The target was a TusA-related sulfurtransferase from Gammaproteobacteria.

Target sequence: MQHTPTETEITELLDASGLSCPLPLLKAKQALSQMAPGEVLKVIATDAGSVRDFRVYVDNSDHEMVDSFTEGECYIHIIRRGKVMQKGSKSLNA

Starting nanobody, numbered sequentially along its chain: QVQLVESGGGSVQAGGSLRLSCAASGSVFLLIELGWFRQAPGKEREGVAALSTILDVTYYANSVKGRFTVSLDNAKNTVYLQMNSLKPEDTALYYCAAGRGLSLRTGDPDAVDYWGQGTQVTVSA

Co-folded model of the target and the binder:
């Protein structure tokens, strides 16, 4: 499948290929914490579990998932750093 | 490769408090969610509380919200459950639970990667 991401300027690259969950997510969070709001992180992962982890992480954060796609054997996640790194307590979903 | 050991269970009268501890050992760097489930006799195991270190948030079942607090001591790799205002319906076997993914927020036992052996909490009227 052909995928052409938008013209988003990448600020930082994280190569997490070969790493098993949860390591791609942990390294991405650390990288985002050191970036300014509005900057963009590109993550390259090879563990399929990264797709759900990054979706859930970004959905529960102030960050934006600019794009997420597969290229070859890699899962690519393009994330724009939000204004804050964390959110408060939430109820369990049943 | 990961072991979870609960402690702190016991018997208490309604209105009382207990604090459960769960010490994690082994490949603890794999654990990004830690939490507590419980199972009363004849009932299905249900989620009680969980903490996501990666999201920096906590989750609680509606039945315990405001009474229970989950917390983590990273230096000791120990997760706690502070249980206040205990009721007889809180009587159950309490299990420490851990996950390698962001999956404990649902309260679904099938999403748990590692279980402790459980510690009994009994609340008398």
């Amino acid at each position: 499948m052909q995928h052409t991401p938008t013209e988003t300027e990448i600020t930082e690259l994280l190569d997490a290929s070969g790493l098993s969950c949860p390591l791609p997510l942990l390294k991405a969070k650390q990288a985002l914490s050191q970036m300014a709001p509005g900057e963009v992180l590109k993550v390259i992962a090879t563990d399929a579990g990264s797709v759900r982890d990054f979706r859930v992480y970004v959905d529960n954060s102030d960050h934006e998932m600019v794009d997420s796609f597969t290229e070859g054997e890699c899962y690519i996640h393009i994330i724009r750093r939000g204004k804050v790194m964390q959110k408060g307590s939430k109820s369990l979903n049943a | 490769q990961v072991q979870l050991v609960e402690s702190g269970g016991g018997s208490v009268q309604a209105g009382g408090s207990l604090r459960l501890s769960c010490a994690a050992s082994g490949s603890v760097f794999l654990l990004i969610e830690l939490g507590w489930f419980r199972q009363a006799p004849g009932k299905e195991r249900e989620g009680v509380a969980a903490l996501s270190t990666i999201l920096d948030v906590t989750y609680y079942a509606n039945s315990v919200k405001g009474r229970f607090t989950v917390s983590l001591d990273n230096a000791k790799n120990t997760v706690y459950l502070q249980m206040n205002s205990l009721k007889p319906e809180d009587t159950a076997l309490y299990y420490c639970a851990a996950g390698r993914g962001l999956s404990l927020r649902t309260g679904d036992p099938d999403a748990v990667d590692y279980w402790g052996q459980g510690t009994q909490v009994t609340v008398s009227a």

However plausible they seem, the structures and binding effects described here were computed, not measured.

## Positions 30 and 58

Replacing the nanobody's Leu30 with Trp and Thr58 with Ser gave a variant that ranked worse than the start. Leu30 in CDR1 had only grazed target Pro22, as Thr58 in CDR2 had target Lys90. The variant could not be placed reliably, which such faint contacts did not explain.

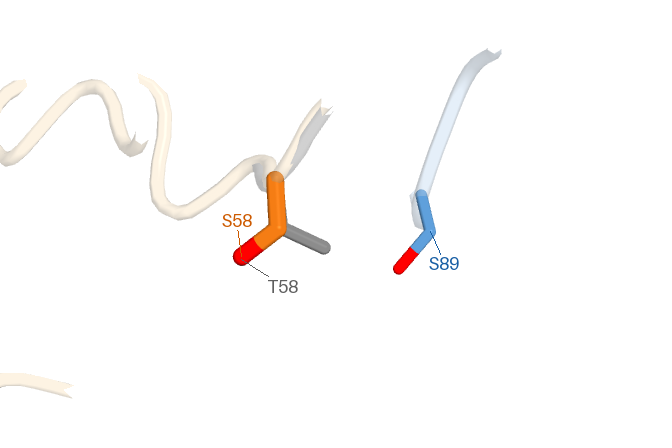
Thr58 to Ser near target Ser89, laid onto the earlier pose, with the old side chain gray, the new one orange and the target blue. Here and below, any dashes link polar atoms that lie close in one sampled model; the text goes by what most predictions agree on, which may be fewer bonds.

## Positions 100 and 102

Arg100 to His with Leu102 to Lys, both in CDR3, was disfavored by the calculation. Arg100 had hydrogen-bonded to the backbone of target Cys21, while Leu102 lay against target Leu25, Asp53, Val56 and Tyr57. No dependable pose emerged. Losing arginine's reach or putting a charge on that largely nonpolar surface could each have been responsible.

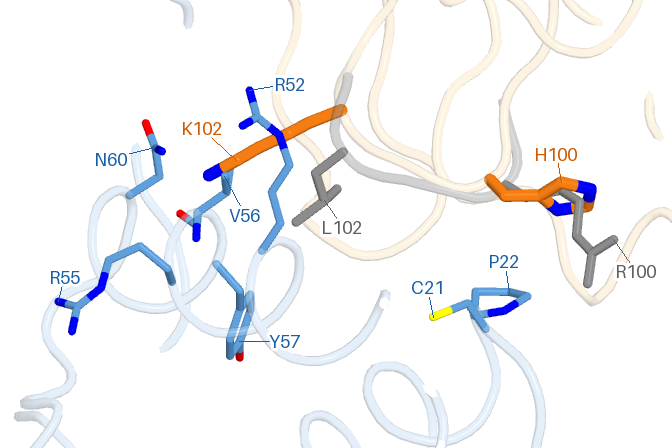
Arg100 to His and Leu102 to Lys, laid onto the earlier pose near target Cys21, Pro22, Val56 and Tyr57.

## Positions 55 and 102

The variant combining Leu55 to Thr and Leu102 to Ile ranked worse. Leu55 had rested on target Tyr57 and Asn60, sharing the tyrosine with Leu102. The new complex was too uncertain to inspect, but threonine offers less nonpolar surface, and isoleucine's branch near the backbone may have fitted poorly at 102.

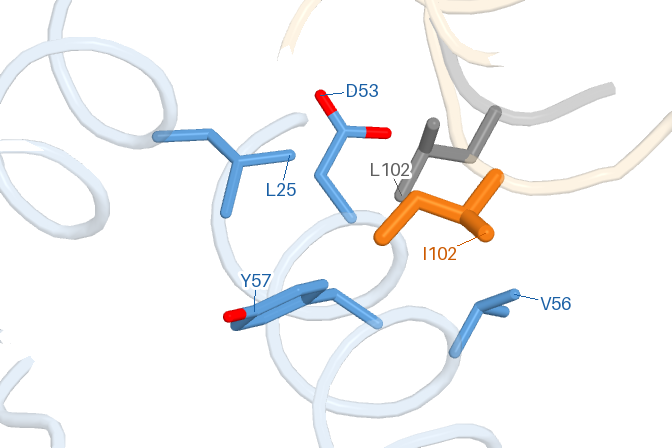
Leu102 to Ile beside target Leu25, Asp53, Val56 and Tyr57.

## Positions 54 and 55

Ile54 to Val with Leu55 to Ile ranked better and displaced the start as the incumbent. Val54 kept target Leu25, Tyr57 and a backbone hydrogen bond to Lys29, but no longer packed against Leu26 or Lys29. Ile55 retained target Tyr57 and Asn60, and the binder's Ser103 gained contact with target Arg52. A trimmer, still hydrophobic CDR2 may have settled more comfortably, though neither replacement was tested alone.

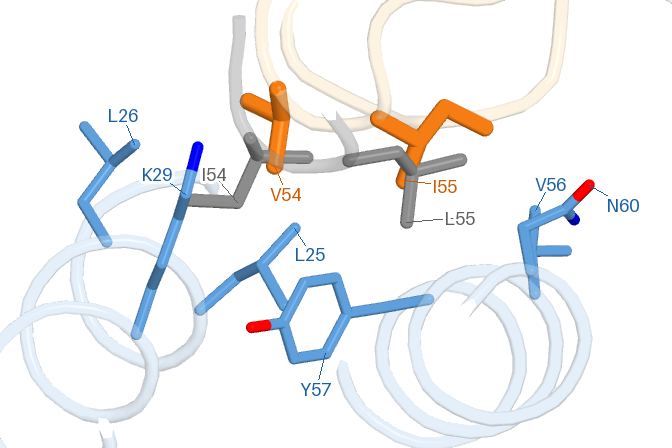
Ile54 to Val and Leu55 to Ile among target Leu25, Lys29, Tyr57 and Asn60.

## Positions 54 and 103

The calculation strongly disfavored Val54 to Tyr with Ser103 to Arg. Valine had fitted against target Leu25 and Tyr57, and serine against target Arg52. With no trustworthy pose, crowding by the aromatic ring and repulsion between arginines remained possible explanations only.

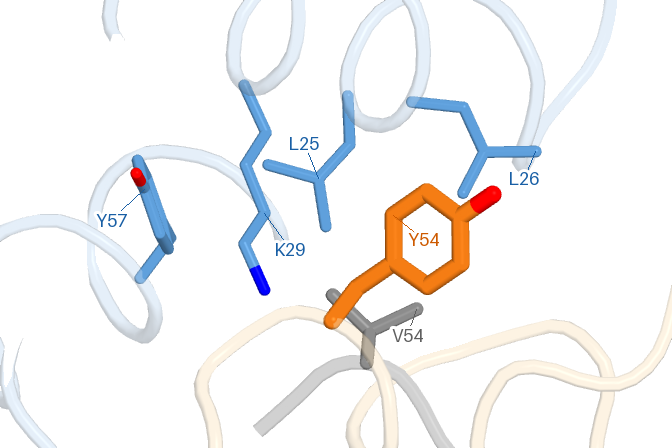
Val54 to Tyr near target Leu25, Leu26, Lys29 and Tyr57.

## Positions 29 and 30

Phe29 to Leu with Leu30 to Pro ranked about level with the incumbent, which stayed. The original residues had merely brushed target Leu26 and Pro22, respectively. Leu29 now met target Leu23, and Pro30 covered target Pro22, Leu23 and Leu26. This extra nonpolar contact from CDR1 brought no evident advantage.

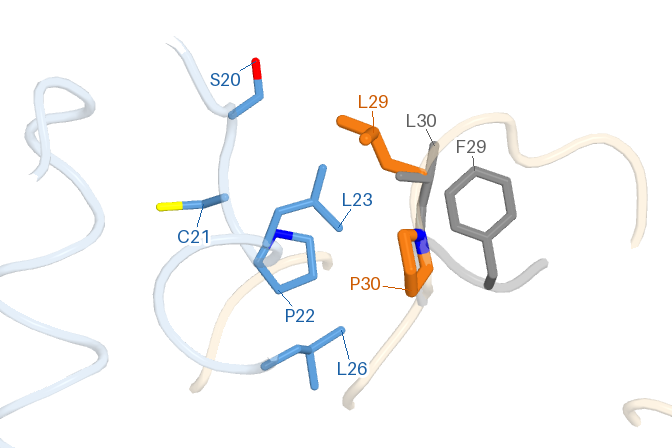
Phe29 to Leu and Leu30 to Pro beside target Pro22, Leu23 and Leu26.

## Positions 55 and 103

With Ile55 to Phe and Ser103 to Thr, the design ranked far worse. Ile55 had lain against target Tyr57 and Asn60, and Ser103 against target Arg52. Both replacements added bulk where the surfaces already met, perhaps explaining why no convincing arrangement was found.

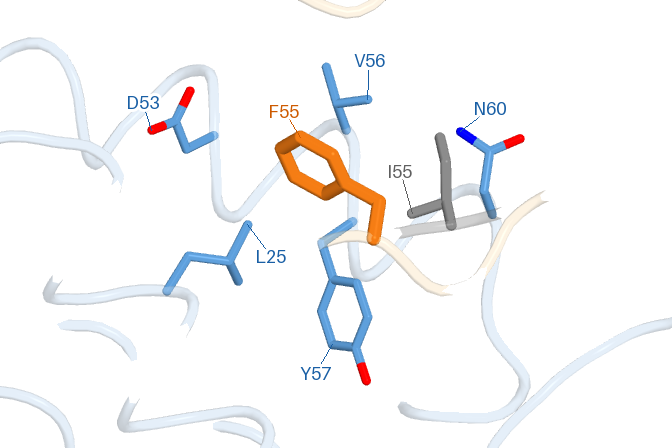
Ile55 to Phe near target Val56, Tyr57 and Asn60.

## Positions 54 and 100

Val54 to Tyr, now paired with Arg100 to Ala, was strongly disfavored. Alanine removed the side chain that had touched target Cys21 and hydrogen-bonded to its backbone. Neither Tyr54 variant docked reliably, suggesting that the ring was too large for valine's place by target Leu25 and Tyr57, although each carried another suspect replacement.

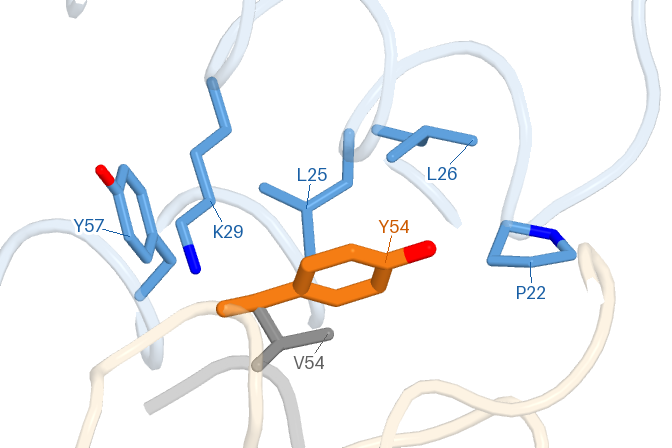
Val54 to Tyr with target Pro22, Leu25, Leu26, Lys29 and Tyr57.

## Positions 55 and 105

Combining Ile55 to Phe with Arg105 to Asp ranked far worse. Arg105 had only skimmed target Val56, and the variant's placement was uncertain. Phenylalanine again looked a plausible misfit against target Tyr57 and Asn60, but the charge reversal in CDR3 could also have mattered.

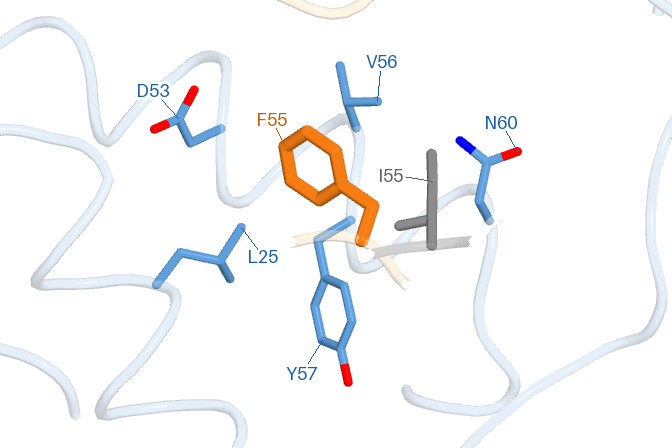
Ile55 to Phe with target Leu25, Asp53, Tyr57 and Asn60.

## Positions 32 and 104

Ile32 to Leu with Leu104 to Met was favored by the calculation, and both were carried forward. Position 32 kept target Pro22 and Leu26, while neither residue at 104 made a lasting contact. The pose shifted, bringing binder Leu31, Leu34 and Thr53 against target Leu92. Val54 lost its packing with target Leu25 and Tyr57 and its backbone hydrogen bond to Lys29. The benefit may therefore have come from repositioning the nanobody.

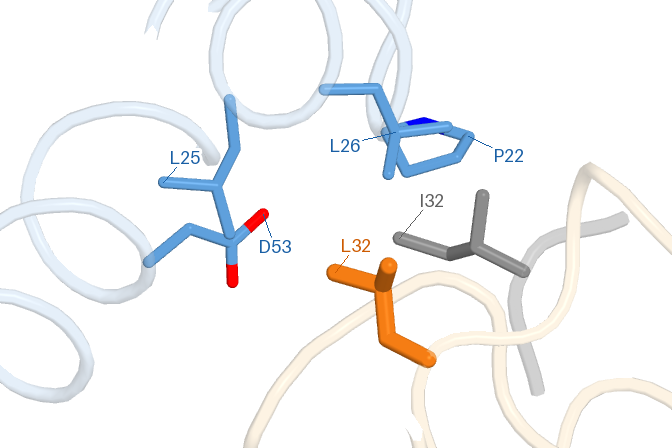
Ile32 to Leu near target Pro22, Leu25, Leu26 and Asp53.

## Positions 56 and 102

Asp56 to Ser with Leu102 to Val ranked far worse than the new incumbent. Asp56 had scarcely reached target Lys87 and Gly88, whereas Leu102 packed against target Asp53, Val56 and Tyr57 and hydrogen-bonded to Asp53 through its backbone. No reliable complex resulted. Valine may have lacked leucine's reach into this helical surface.

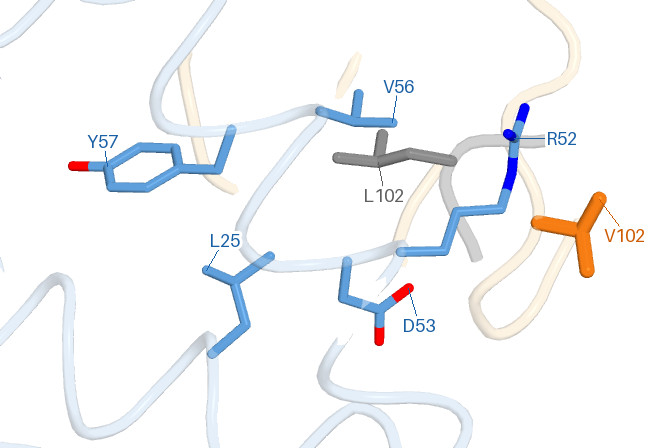
Leu102 to Val beside target Asp53, Val56 and Tyr57.

## Positions 30 and 56

The calculation heavily disfavored Leu30 to Val with Asp56 to Gln. Val30 preserved the contact with target Pro22, and Gln56 lightly brushed the target loop from Gln86 to Ser89. Binder Thr53 lost target Leu92, but these modest changes hardly explained so large a drop.

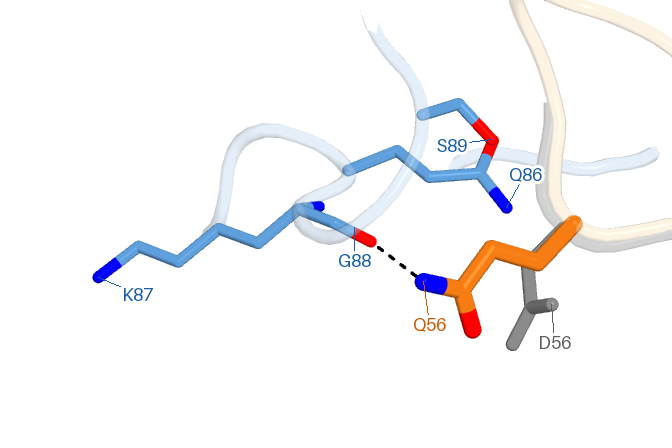
Asp56 to Gln alongside target Gln86, Lys87, Gly88 and Ser89.

## Positions 29 and 101

Phe29 to Leu together with Gly101 to Arg ranked far worse. Position 29 remained peripheral, and position 101 still only grazed target Asp53. Binder Leu30 gained target Leu23, but Thr53 and Ser103 lost target Leu92 and Arg52, respectively. Since Leu29 had been tolerated in another pairing, losing glycine's flexibility in CDR3 seemed the likelier cause.

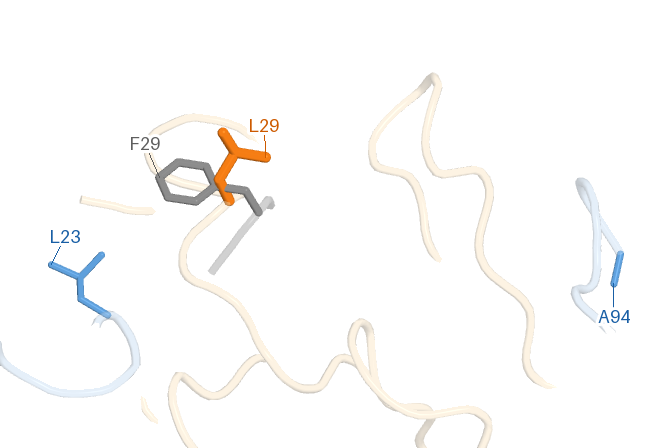
Phe29 to Leu near target Leu23 and Ala94.

## Positions 34 and 103

Leu34 to Arg with Ser103 to Ala was disfavored. Ala103 kept target Arg52, but Arg34 found no steady partner where leucine had met target Leu92. The pose moved, and binder Leu31, Thr53 and Leu72 also lost Leu92. The added charge may have broken up this largely hydrophobic cluster.

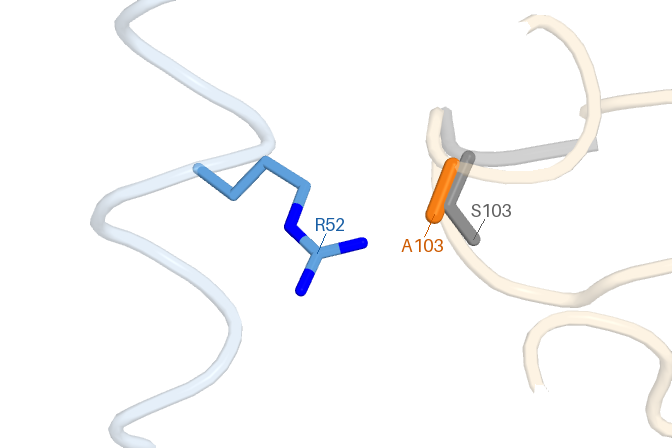
Ser103 to Ala beside target Arg52.

## Positions 28 and 53

The variant carrying Val28 to Ile and Thr53 to Val ranked far worse. Both original residues had rested against target Leu92, and the variant had no credible pose. Although both replacements were more hydrophobic, extra bulk at 28 or the missing hydroxyl at 53 may have disturbed the loops.

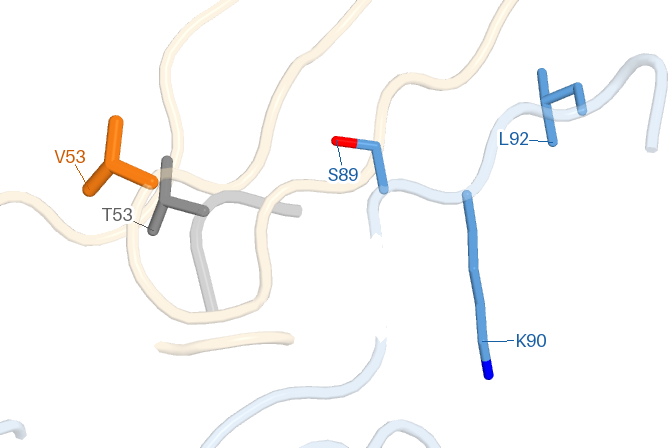
Thr53 to Val near target Ser89, Lys90 and Leu92.

## Positions 54 and 56

Val54 to Ile with Asp56 to Trp was strongly disfavored. Ile54 added target Leu25 and Tyr57 to valine's contact with Lys29, while Trp56 made only glancing contacts. In the shifted pose, binder Leu31, Leu34 and Thr53 left target Leu92, and binder Arg105 approached target Arg52. That lost packing and the meeting of like charges may have outweighed the local gain.

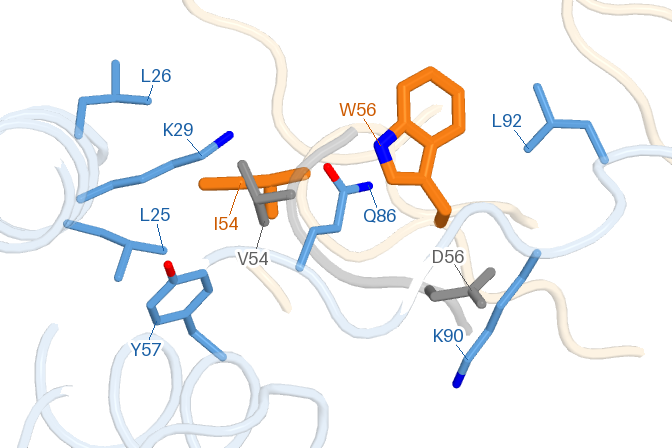
Val54 to Ile and Asp56 to Trp with target Leu25, Lys29, Tyr57, Gln86, Lys90 and Leu92.

## Positions 99 and 103

Gly99 to Ser with Ser103 to Ala ranked better and became the incumbent. Position 99 had no stable target contact before or after, Ala103 stayed against target Arg52, and binder Thr53 lost target Leu92. The contacts did not explain the improvement, though serine might have restrained CDR3 more than glycine did.

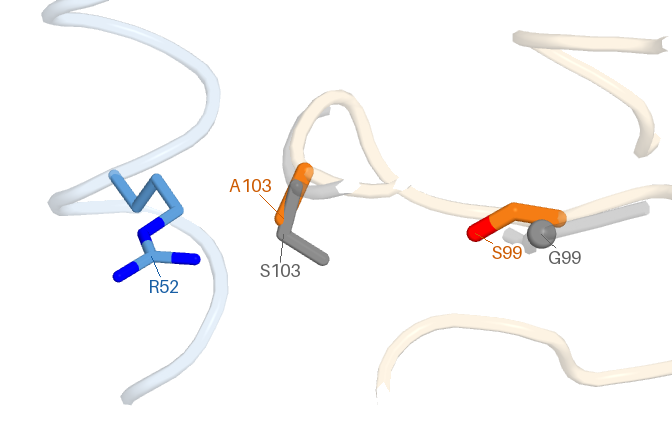
Gly99 to Ser and Ser103 to Ala with target Arg52.

## The resulting design and the target's preferences

That variant was the best overall and ranked far better than the start, with a moderately confident predicted interface. It carried Ile32 to Leu, Ile54 to Val, Leu55 to Ile, Gly99 to Ser, Ser103 to Ala and Leu104 to Met.

Final sequence: QVQLVESGGGSVQAGGSLRLSCAASGSVFLLLELGWFRQAPGKEREGVAALSTVIDVTYYANSVKGRFTVSLDNAKNTVYLQMNSLKPEDTALYYCAASRGLAMRTGDPDAVDYWGQGTQVTVSA

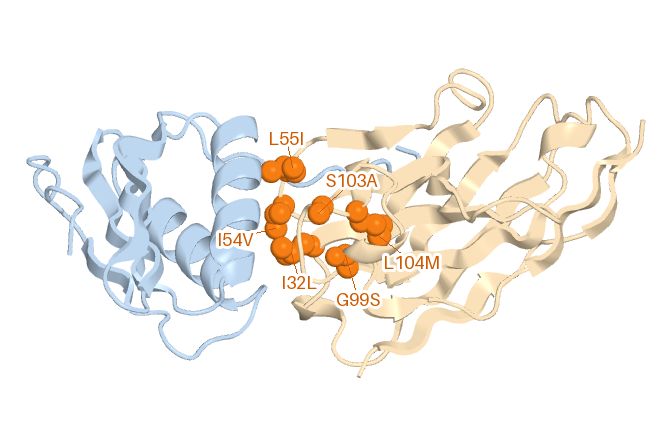
The whole final complex, with the target pale blue, the binder pale orange and side chains that differ from the start as orange spheres.

The predictions favored moderately sized aliphatic side chains across the target's helices and adjoining loop. Binder Leu30 and Leu32 covered target Pro22, with Leu32 also reaching Leu26. Val54 met target Lys29, Ile55 met target Tyr57 and Asn60, and Leu102 lay against target Asp53, Val56 and Tyr57. A small residue at 103 suited target Arg52.

Hydrogen bonds framed this packing: Arg100 reached the backbone of target Cys21, the Leu102 backbone bonded to target Asp53, and binder Ser52 and Asp56 paired backbone to backbone with target Ser89 and Lys87. Binder Val57 and framework Asn74 added packing against target Asn60 and Lys90. Contacts with target Leu92 varied and were not among the final design's main ones.

Because replacements came in pairs, preferences at single positions remained inferences. On that evidence, the predictions favored keeping Arg100, Gly101, Leu102 and Asp56, and avoiding aromatic rings at 54 to 56, positive charge at 34 or 102, and anything larger than serine at 103.